# Substitutions in a nanobody against an RBP11-like dimerisation domain

The target was a DNA-directed RNA polymerase RBP11-like dimerisation domain-containing protein from Opisthokonta.

Target sequence: MTMNNDELREEFPRLKRVNEYQVSIGNEDHTLMNILRYSINKKCEDVEYCGYTIPHPSEQISLFNVQFRESYKQNSENVYAALIEGLEGVEMIGKRLLEEIENFNK

Starting nanobody, numbered sequentially: QVQLVESGGGLVQAGGSLRLSCAASRRLDDFKDMAWFRQAPGKEREFVAKILLKYDYPTYGDSVKGRFTISRDKGKNTVYLQMDSLKPEDTAVYYCAASTNDRFSFRPDYYDYWGQGTQVTVSS

Structure prediction before any mutation:
């Protein structure tokens, strides 16, 4: 089944809060989860553990964890801040590689 | 070349409110985030609140969440800290900080620019 961007926006929200350290992300798997984990670990100094699981691969839901070194910083709002920073980092990886390819052809 | 100037501090009764301002000498969009820290006598500098400027996304320290609100003025190069339900434990020098650093942290040593601070005193 092929879905366009409008169909994805009309479905259930893809990002859901699970608890103070965990979110669920729909319709994503190891591809995004691995690079997001990598990016968060590179950018977010206060993160002690960042990882994910895919408990039911047939349901296409990934559970993503962000645990901070200090328990008083452990809340969903700070997890979301780490996710924002991680996603920015993923975007920058692609941008920098595109620049390298362009410079290679010079 | 970057200057941050805090204002709005003072003496207030417990349960009262204050609004701090931090005026930057450059456009806020030149920074990744801006934050408030505070330091009480004999204690280390404590994270209070930060705002991810591109996304207008605030985060708070546990001791102030629900009582303090960080915000920005898009037309002015100014960030605010609205402090409500003040307690004597909130007594401290409040510092504005800004970062252009690619990293994300709640630690003071990750911030590049600092104001001189403004005193907030909450009496019983």
């Amino acid at each position: 089944m092929t879905m366009n961007n409008d169909e994805l926006r009309e479905e259930f929200p893809r990002l859901k809060r699970v608890n103070e350290y965990q979110v669920s992300i729909g319709n994503e798997d190891h591809t995004l989860m691995n690079i997001l984990r990598y990016s968060i670990n590179k950018k977010c100094e206060d993160v002690e553990y960042c990882g994910y699981t895919i408990p039911h691969p047939s349901e296409q839901i990934s559970l993503f964890n962000v645990q901070f070194r200090e328990s008083y910083k452990q809340n969903s709002e700070n997890v979301y801040a780490a996710l924002i920073e991680g996603l920015e980092g993923v975007e920058m990886i692609g941008k920098r590689l595109l620049e390298e390819i362009e410079n290679f052809n010079k | 070349q970057v200057q941050l100037v805090e204002s709005g501090g003072g003496l207030v009764q417990a349960g009262g409110s204050l609004r701090l301002s931090c005026a930057a000498s450059r456009r806020l969009d030149d920074f990744k985030d801006m934050a408030w820290f505070r330091q009480a006598p004999g204690k280390e500098r404590e994270f209070v609140a930060k705002i991810l400027l591109k996304y207008d996304y605030p985060t708070y320290g546990d001791s102030v969440k629900g009582r303090f609100t960080i915000s920005r003025d898009k037309g002015k190069n100014t960030v605010y800290l609205q402090m409500d339900s003040l307690k004597p434990e909130d007594t401290a020098v409040y510092y504005c900080a800004a970062s252009t650093n690619d990293r994300f942290s709640f630690r003071p040593d990750y911030y590049d620019y600092w104001g001189q601070g403004t005193q907030v005193t909450v009496s019983s």

All structures were predicted, and each effect was obtained by comparing modelled interfaces, not by measurement.

## Phe104→Trp

In the binder's CDR3, Phe104 formed backbone hydrogen bonds with target Lys43 and Glu45 and lay against Cys44, Ala81 and Glu85. The Phe104→Trp variant was predicted to bind better than the starting design and was carried forward. Tryptophan preserved these contacts and reached target Phe68, perhaps filling the site more fully, although binder Phe106 lost Phe68 and binder Leu52 lost Ala81.

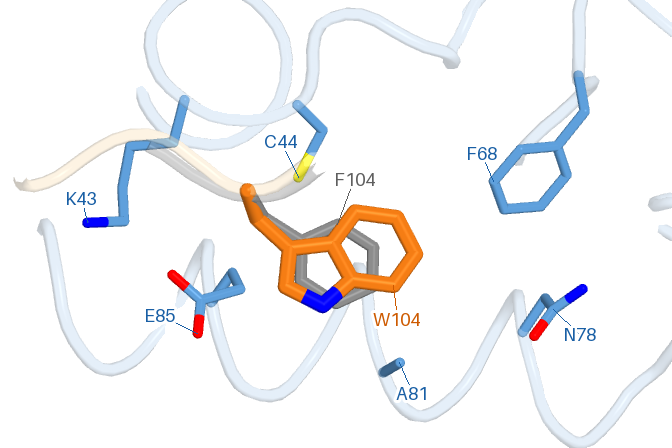
Phe104→Trp (old side chain gray, new orange) with target Lys43, Cys44, Phe68, Ala81 and Glu85 (blue). Dashes in these pictures mark polar contacts in a single prediction; the text goes by what most predictions agree on, which may be fewer bonds.

## Arg103→Leu/Phe106→Trp

Binder Arg103 only grazed target Lys42 and Lys43, while binder Phe106 contacted target Asp46, Lys73 and Asn78. With Arg103→Leu/Phe106→Trp, predicted affinity improved, and both were kept. The leucine rested against target Lys43 and Glu45, and the tryptophan added Phe68. Better packing at either position could have been responsible.

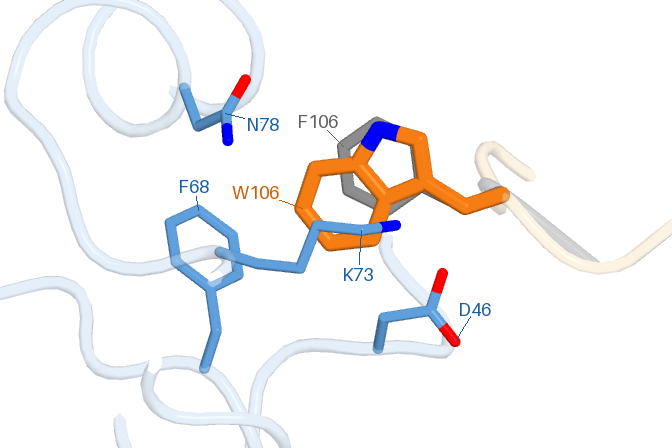
Phe106→Trp with target Asp46, Phe68, Lys73 and Asn78.

## Leu52→Met

In CDR2, Leu52 touched Ile84 on a target helix. Leu52→Met left modelled binding about the same and was not adopted. Methionine also reached target Ala81 and Glu85, but the wider contact brought no evident benefit.

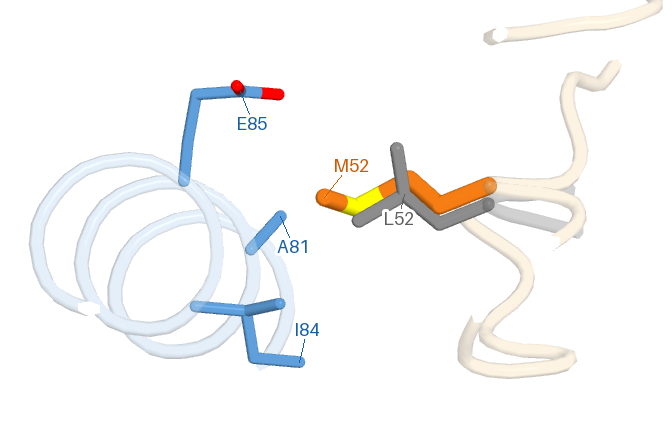
Leu52→Met with target Ala81, Ile84 and Glu85.

## Tyr57→Arg

Tyr57 in CDR2 hydrogen-bonded to the backbone of target Glu77 and covered Tyr80, Ala81 and Ile84. Placed in the best design so far, Tyr57→Arg shifted predicted binding sharply for the worse. The complex could not be modelled reliably, but a flexible, charged side chain plausibly suited this nonpolar patch poorly.

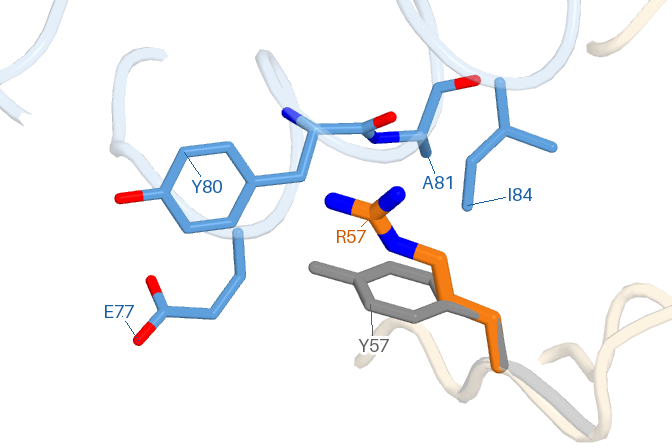
Tyr57→Arg, superimposed on the earlier design's pose, with target Glu77, Tyr80, Ala81 and Ile84.

## Tyr55→Pro

Tyr55 in CDR2 leaned on target Ile84 and hydrogen-bonded to Glu88. The Tyr55→Pro variant was predicted to be a far worse binder than the best design so far. Its placement on the target was uncertain. Proline cannot donate that hydrogen bond and may also have distorted the loop.

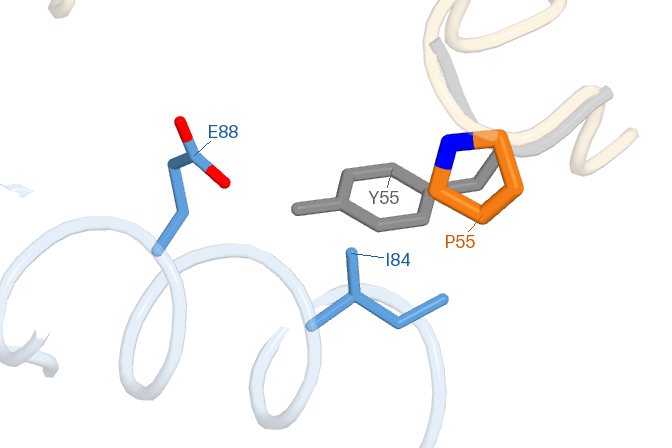
Tyr55→Pro, superimposed on the earlier design's pose, with target Ile84 and Glu88.

## Ser105→Lys

Ser105 in CDR3 hydrogen-bonded to Asp46 in a target loop. With Ser105→Lys, computed affinity fell steeply. Lysine formed a salt bridge with target Glu45 instead, and binder Tyr110 lost its hold on that residue. Complementary charge apparently could not replace the displaced interactions.

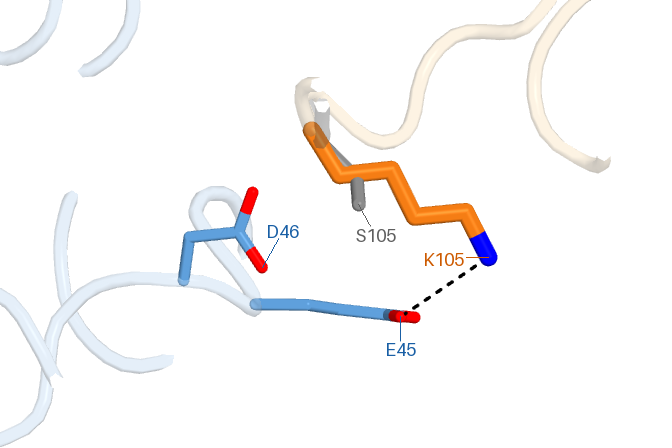
Ser105→Lys with target Glu45 and Asp46.

## Tyr55→His

Binder Tyr55 still contacted target Ile84 and Glu88. Tyr55→His strengthened predicted binding and was retained. Histidine kept the packing and hydrogen bond and also settled against target Glu88, as did binder Lys54. Farther away, binder Asp102 gained a salt bridge with target Arg96. The smaller ring may have let CDR2 fit the helix more closely.

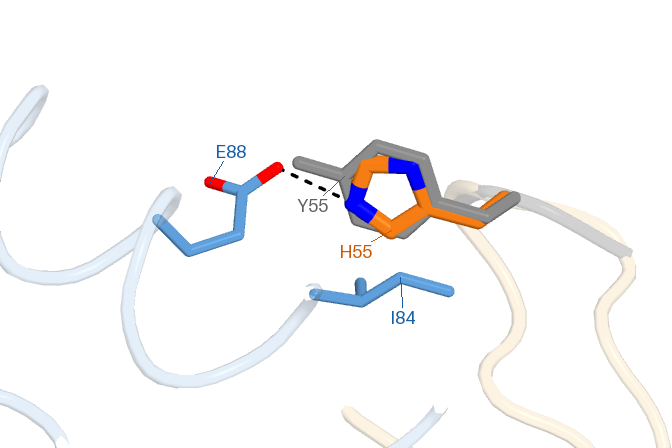
Tyr55→His with target Ile84 and Glu88.

## Trp104→Tyr/Tyr110→Glu

Binder Trp104 sat among target Cys44, Phe68, Ala81, Ala82 and Glu85, while Tyr110 in CDR3 packed against and hydrogen-bonded to target Glu45. Introducing Trp104→Tyr/Tyr110→Glu made modelled binding far less favorable. The new tyrosine lost target Phe68, Ala82 and the backbone bond to Glu45, and contacts with Asp46 and Arg96 were also lost. The new glutamate lay near target Glu45, suggesting repulsion, though the two effects were not separated.

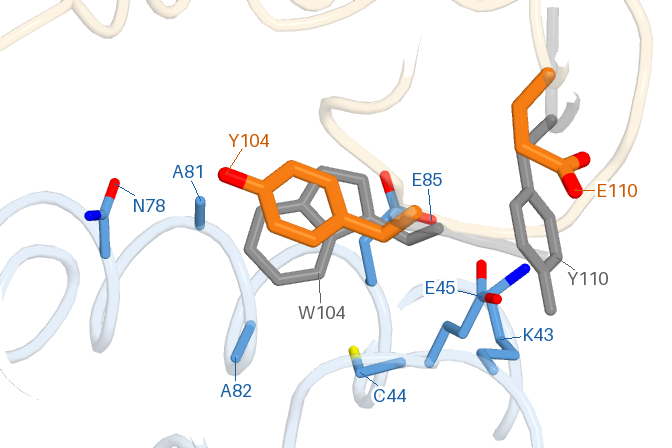
Trp104→Tyr/Tyr110→Glu with target Lys43, Cys44, Glu45, Ala81, Ala82 and Glu85.

## Tyr110→Gly

Binder Tyr110 had target Glu45 as its only partner. The Tyr110→Gly variant was predicted to bind far worse than the best design so far. Glycine made no lasting contact, and binder Trp104 lost target Ala82. Binder Arg107 gained a salt bridge with target Glu45, which seemingly did not compensate for the missing ring and hydroxyl.

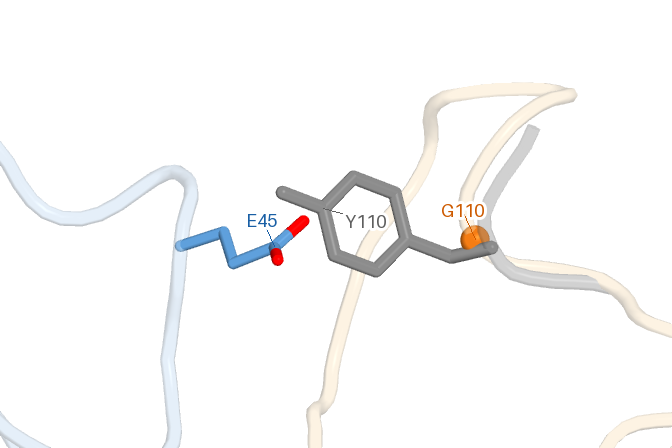
Tyr110→Gly with target Glu45.

## Asp102→Glu/Tyr110→Trp

Asp102 in CDR3 made a backbone hydrogen bond to target Lys43 and a salt bridge with Arg96, while binder Tyr110 held target Glu45. With Asp102→Glu/Tyr110→Trp, expected affinity worsened. Glutamate preserved both interactions, whereas tryptophan touched target Glu45 without hydrogen-bonding. That missing bond was a plausible cause, although neither substitution was tested alone.

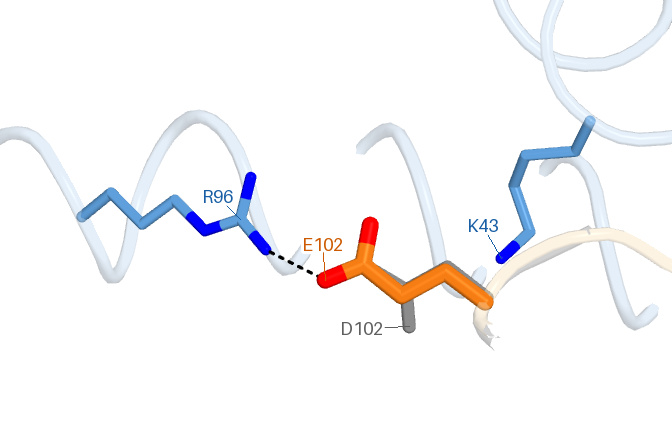
Asp102→Glu with target Lys43 and Arg96.

## Tyr57→Phe/Ser105→Phe

Binder Tyr57 and Ser105 hydrogen-bonded to target Glu77 and Asp46, respectively. Tyr57→Phe/Ser105→Phe greatly weakened predicted binding. Both bonds disappeared with the hydroxyls: binder Phe57 still covered the helix, but Phe105 scarcely met the acidic loop. The backbone bond to target Glu45 and the salt bridge with Arg96 also broke. Lost bonds, added bulk or both may have contributed.

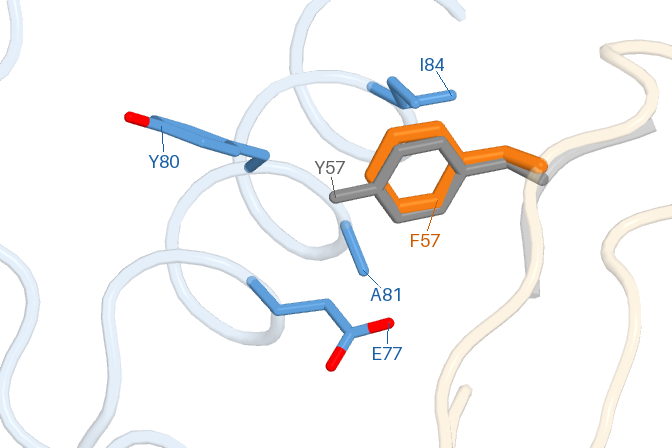
Tyr57→Phe with target Glu77, Tyr80, Ala81 and Ile84.

## Leu52→Arg/Asp102→Tyr

Binder Leu52 touched target Ile84, and binder Asp102 engaged target Lys43 and Arg96. Placed in the best design so far, Leu52→Arg/Asp102→Tyr caused a large unfavorable shift in computed binding. No dependable structure emerged, so contacts could not explain the result. Charge beside a nonpolar patch and removal of a salt bridge were both possible causes.

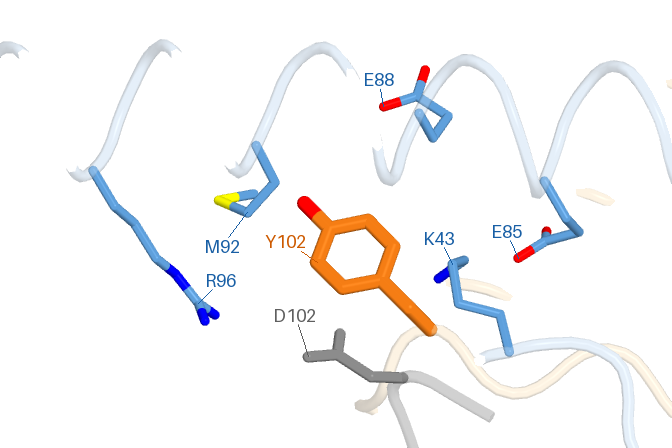
Asp102→Tyr, superimposed on the earlier design's pose, with target Lys43, Glu85, Glu88, Met92 and Arg96.

## Trp104→Phe

Binder Trp104 reached target Phe68 and Ala82, among other residues. The Trp104→Phe variant was predicted to bind about as well as the best design so far, which kept its tryptophan. Phenylalanine lost those contacts but retained the backbone bonds, and binder Leu52 regained target Ala81. Tryptophan's earlier advantage thus appeared to depend on the surrounding sequence.

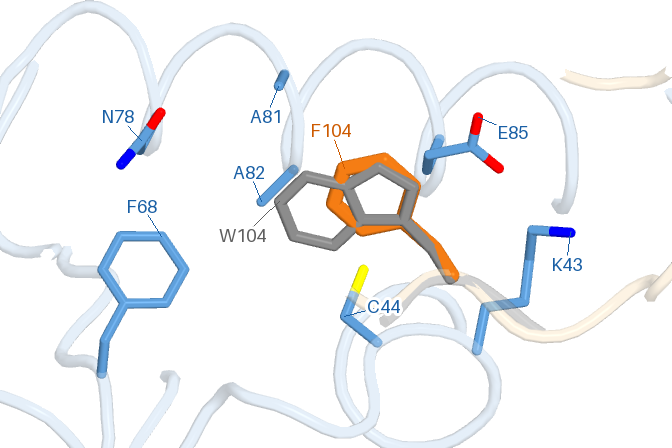
Trp104→Phe with target Cys44, Phe68, Ala81, Ala82 and Glu85.

## Tyr57→Ile

Binder Tyr57 bonded to the backbone of target Glu77 and lay over Ala81 and Ile84. With Tyr57→Ile, predicted affinity dropped sharply. Isoleucine touched only target Ile84, which binder Leu52 no longer reached. Hydrophobicity alone seemed insufficient without tyrosine's length and hydroxyl.

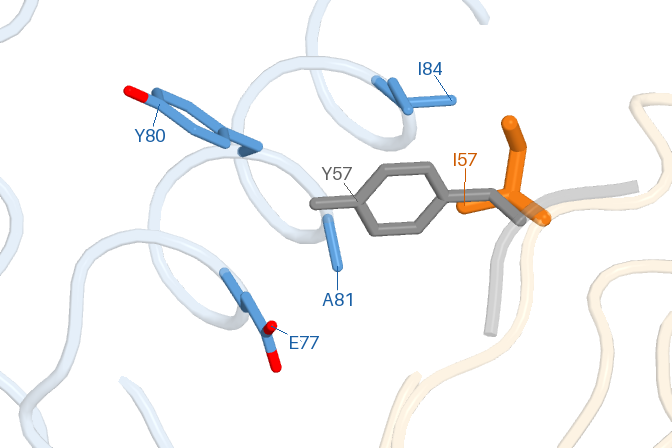
Tyr57→Ile with target Glu77, Tyr80, Ala81 and Ile84.

## Trp104→Arg

Binder Trp104 occupied the site lined by target Cys44, Phe68, Ala81 and Ala82. Trp104→Arg severely weakened modelled binding. Arginine kept the backbone bonds and formed a salt bridge with target Asp46 but lost Phe68 and Ala82. Binder Ser105 lost its hydrogen bond, and CDR2 its packing against target Glu88. The charge probably suited this largely nonpolar site poorly.

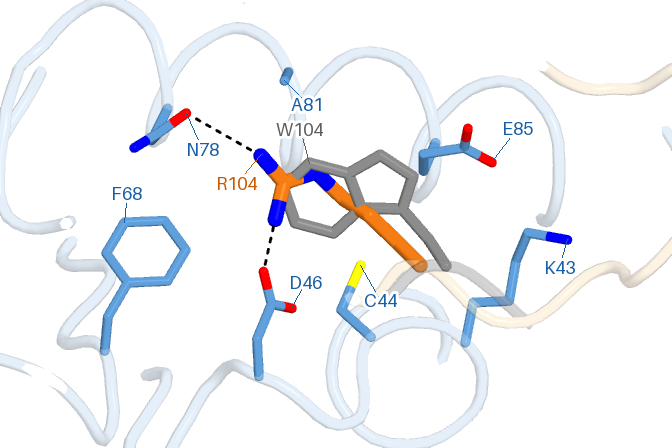
Trp104→Arg with target Cys44, Asp46, Phe68, Ala81 and Glu85.

## Leu52→Met/Tyr111→Phe

Binder Leu52 touched only target Ile84, and Tyr111 in CDR3 had no persistent target contact. Introducing Leu52→Met/Tyr111→Phe shifted predicted binding favorably, and both were kept. Methionine added target Ala81 and Glu85, while phenylalanine stayed off the interface. Binder Leu103 and Trp104 lost packing against target Lys43 and Phe68, respectively. Since Leu52→Met alone had been neutral in an earlier background, the contacts did not explain the gain.

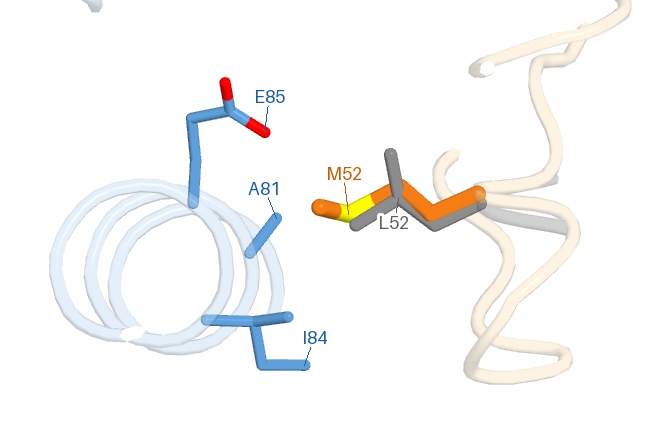
Leu52→Met with target Ala81, Ile84 and Glu85.

## Trp106→Tyr

Binder Trp106 rested against target Asp46, Phe68, Lys73 and Asn78. The Trp106→Tyr variant was predicted to bind worse than the best design so far. Tyrosine kept the backbone bond to target Asp46 and gained a hydrogen bond to Asn78, but no longer packed against Asp46 or Phe68. The broader ring apparently mattered more than the added bond.

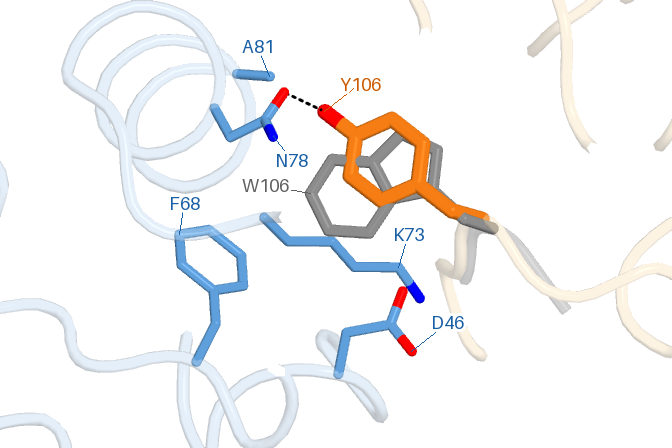
Trp106→Tyr with target Asp46, Phe68, Lys73 and Asn78.

## The final design and what the target favors

The best design overall carried Leu52→Met/Tyr55→His/Arg103→Leu/Phe104→Trp/Phe106→Trp/Tyr111→Phe. It was predicted to bind far better than the starting nanobody, with a confidently modelled interface.

Final sequence: QVQLVESGGGLVQAGGSLRLSCAASRRLDDFKDMAWFRQAPGKEREFVAKIMLKHDYPTYGDSVKGRFTISRDKGKNTVYLQMDSLKPEDTAVYYCAASTNDLWSWRPDYFDYWGQGTQVTVSS

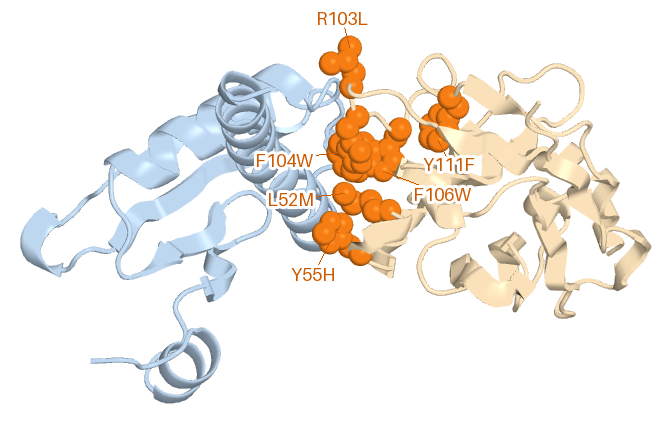
The final complex, with the target pale blue, the binder pale orange and side chains that differ from the start as orange spheres.

The predictions favored a binder that held the target's Lys43–Asp46 segment with CDR3 and its Glu77–Glu88 helix with CDR2. In CDR3, this meant tryptophan or phenylalanine at 104, tryptophan at 106, and the neutral hydrogen-bond donors Ser105 and Tyr110 facing the acidic loop. In CDR2, it meant leucine or methionine at 52, a hydrogen-bonding ring at 55, preferably histidine, and tyrosine at 57.

The models argued against proline at binder position 55, against removing the hydroxyl-bearing side chains at 57, 105 and 110, and against positive charge at 57, 104 or 105. Although this target surface is rich in acidic residues, the predictions favored close packing and well-placed hydrogen bonds over salt bridges gained at their expense.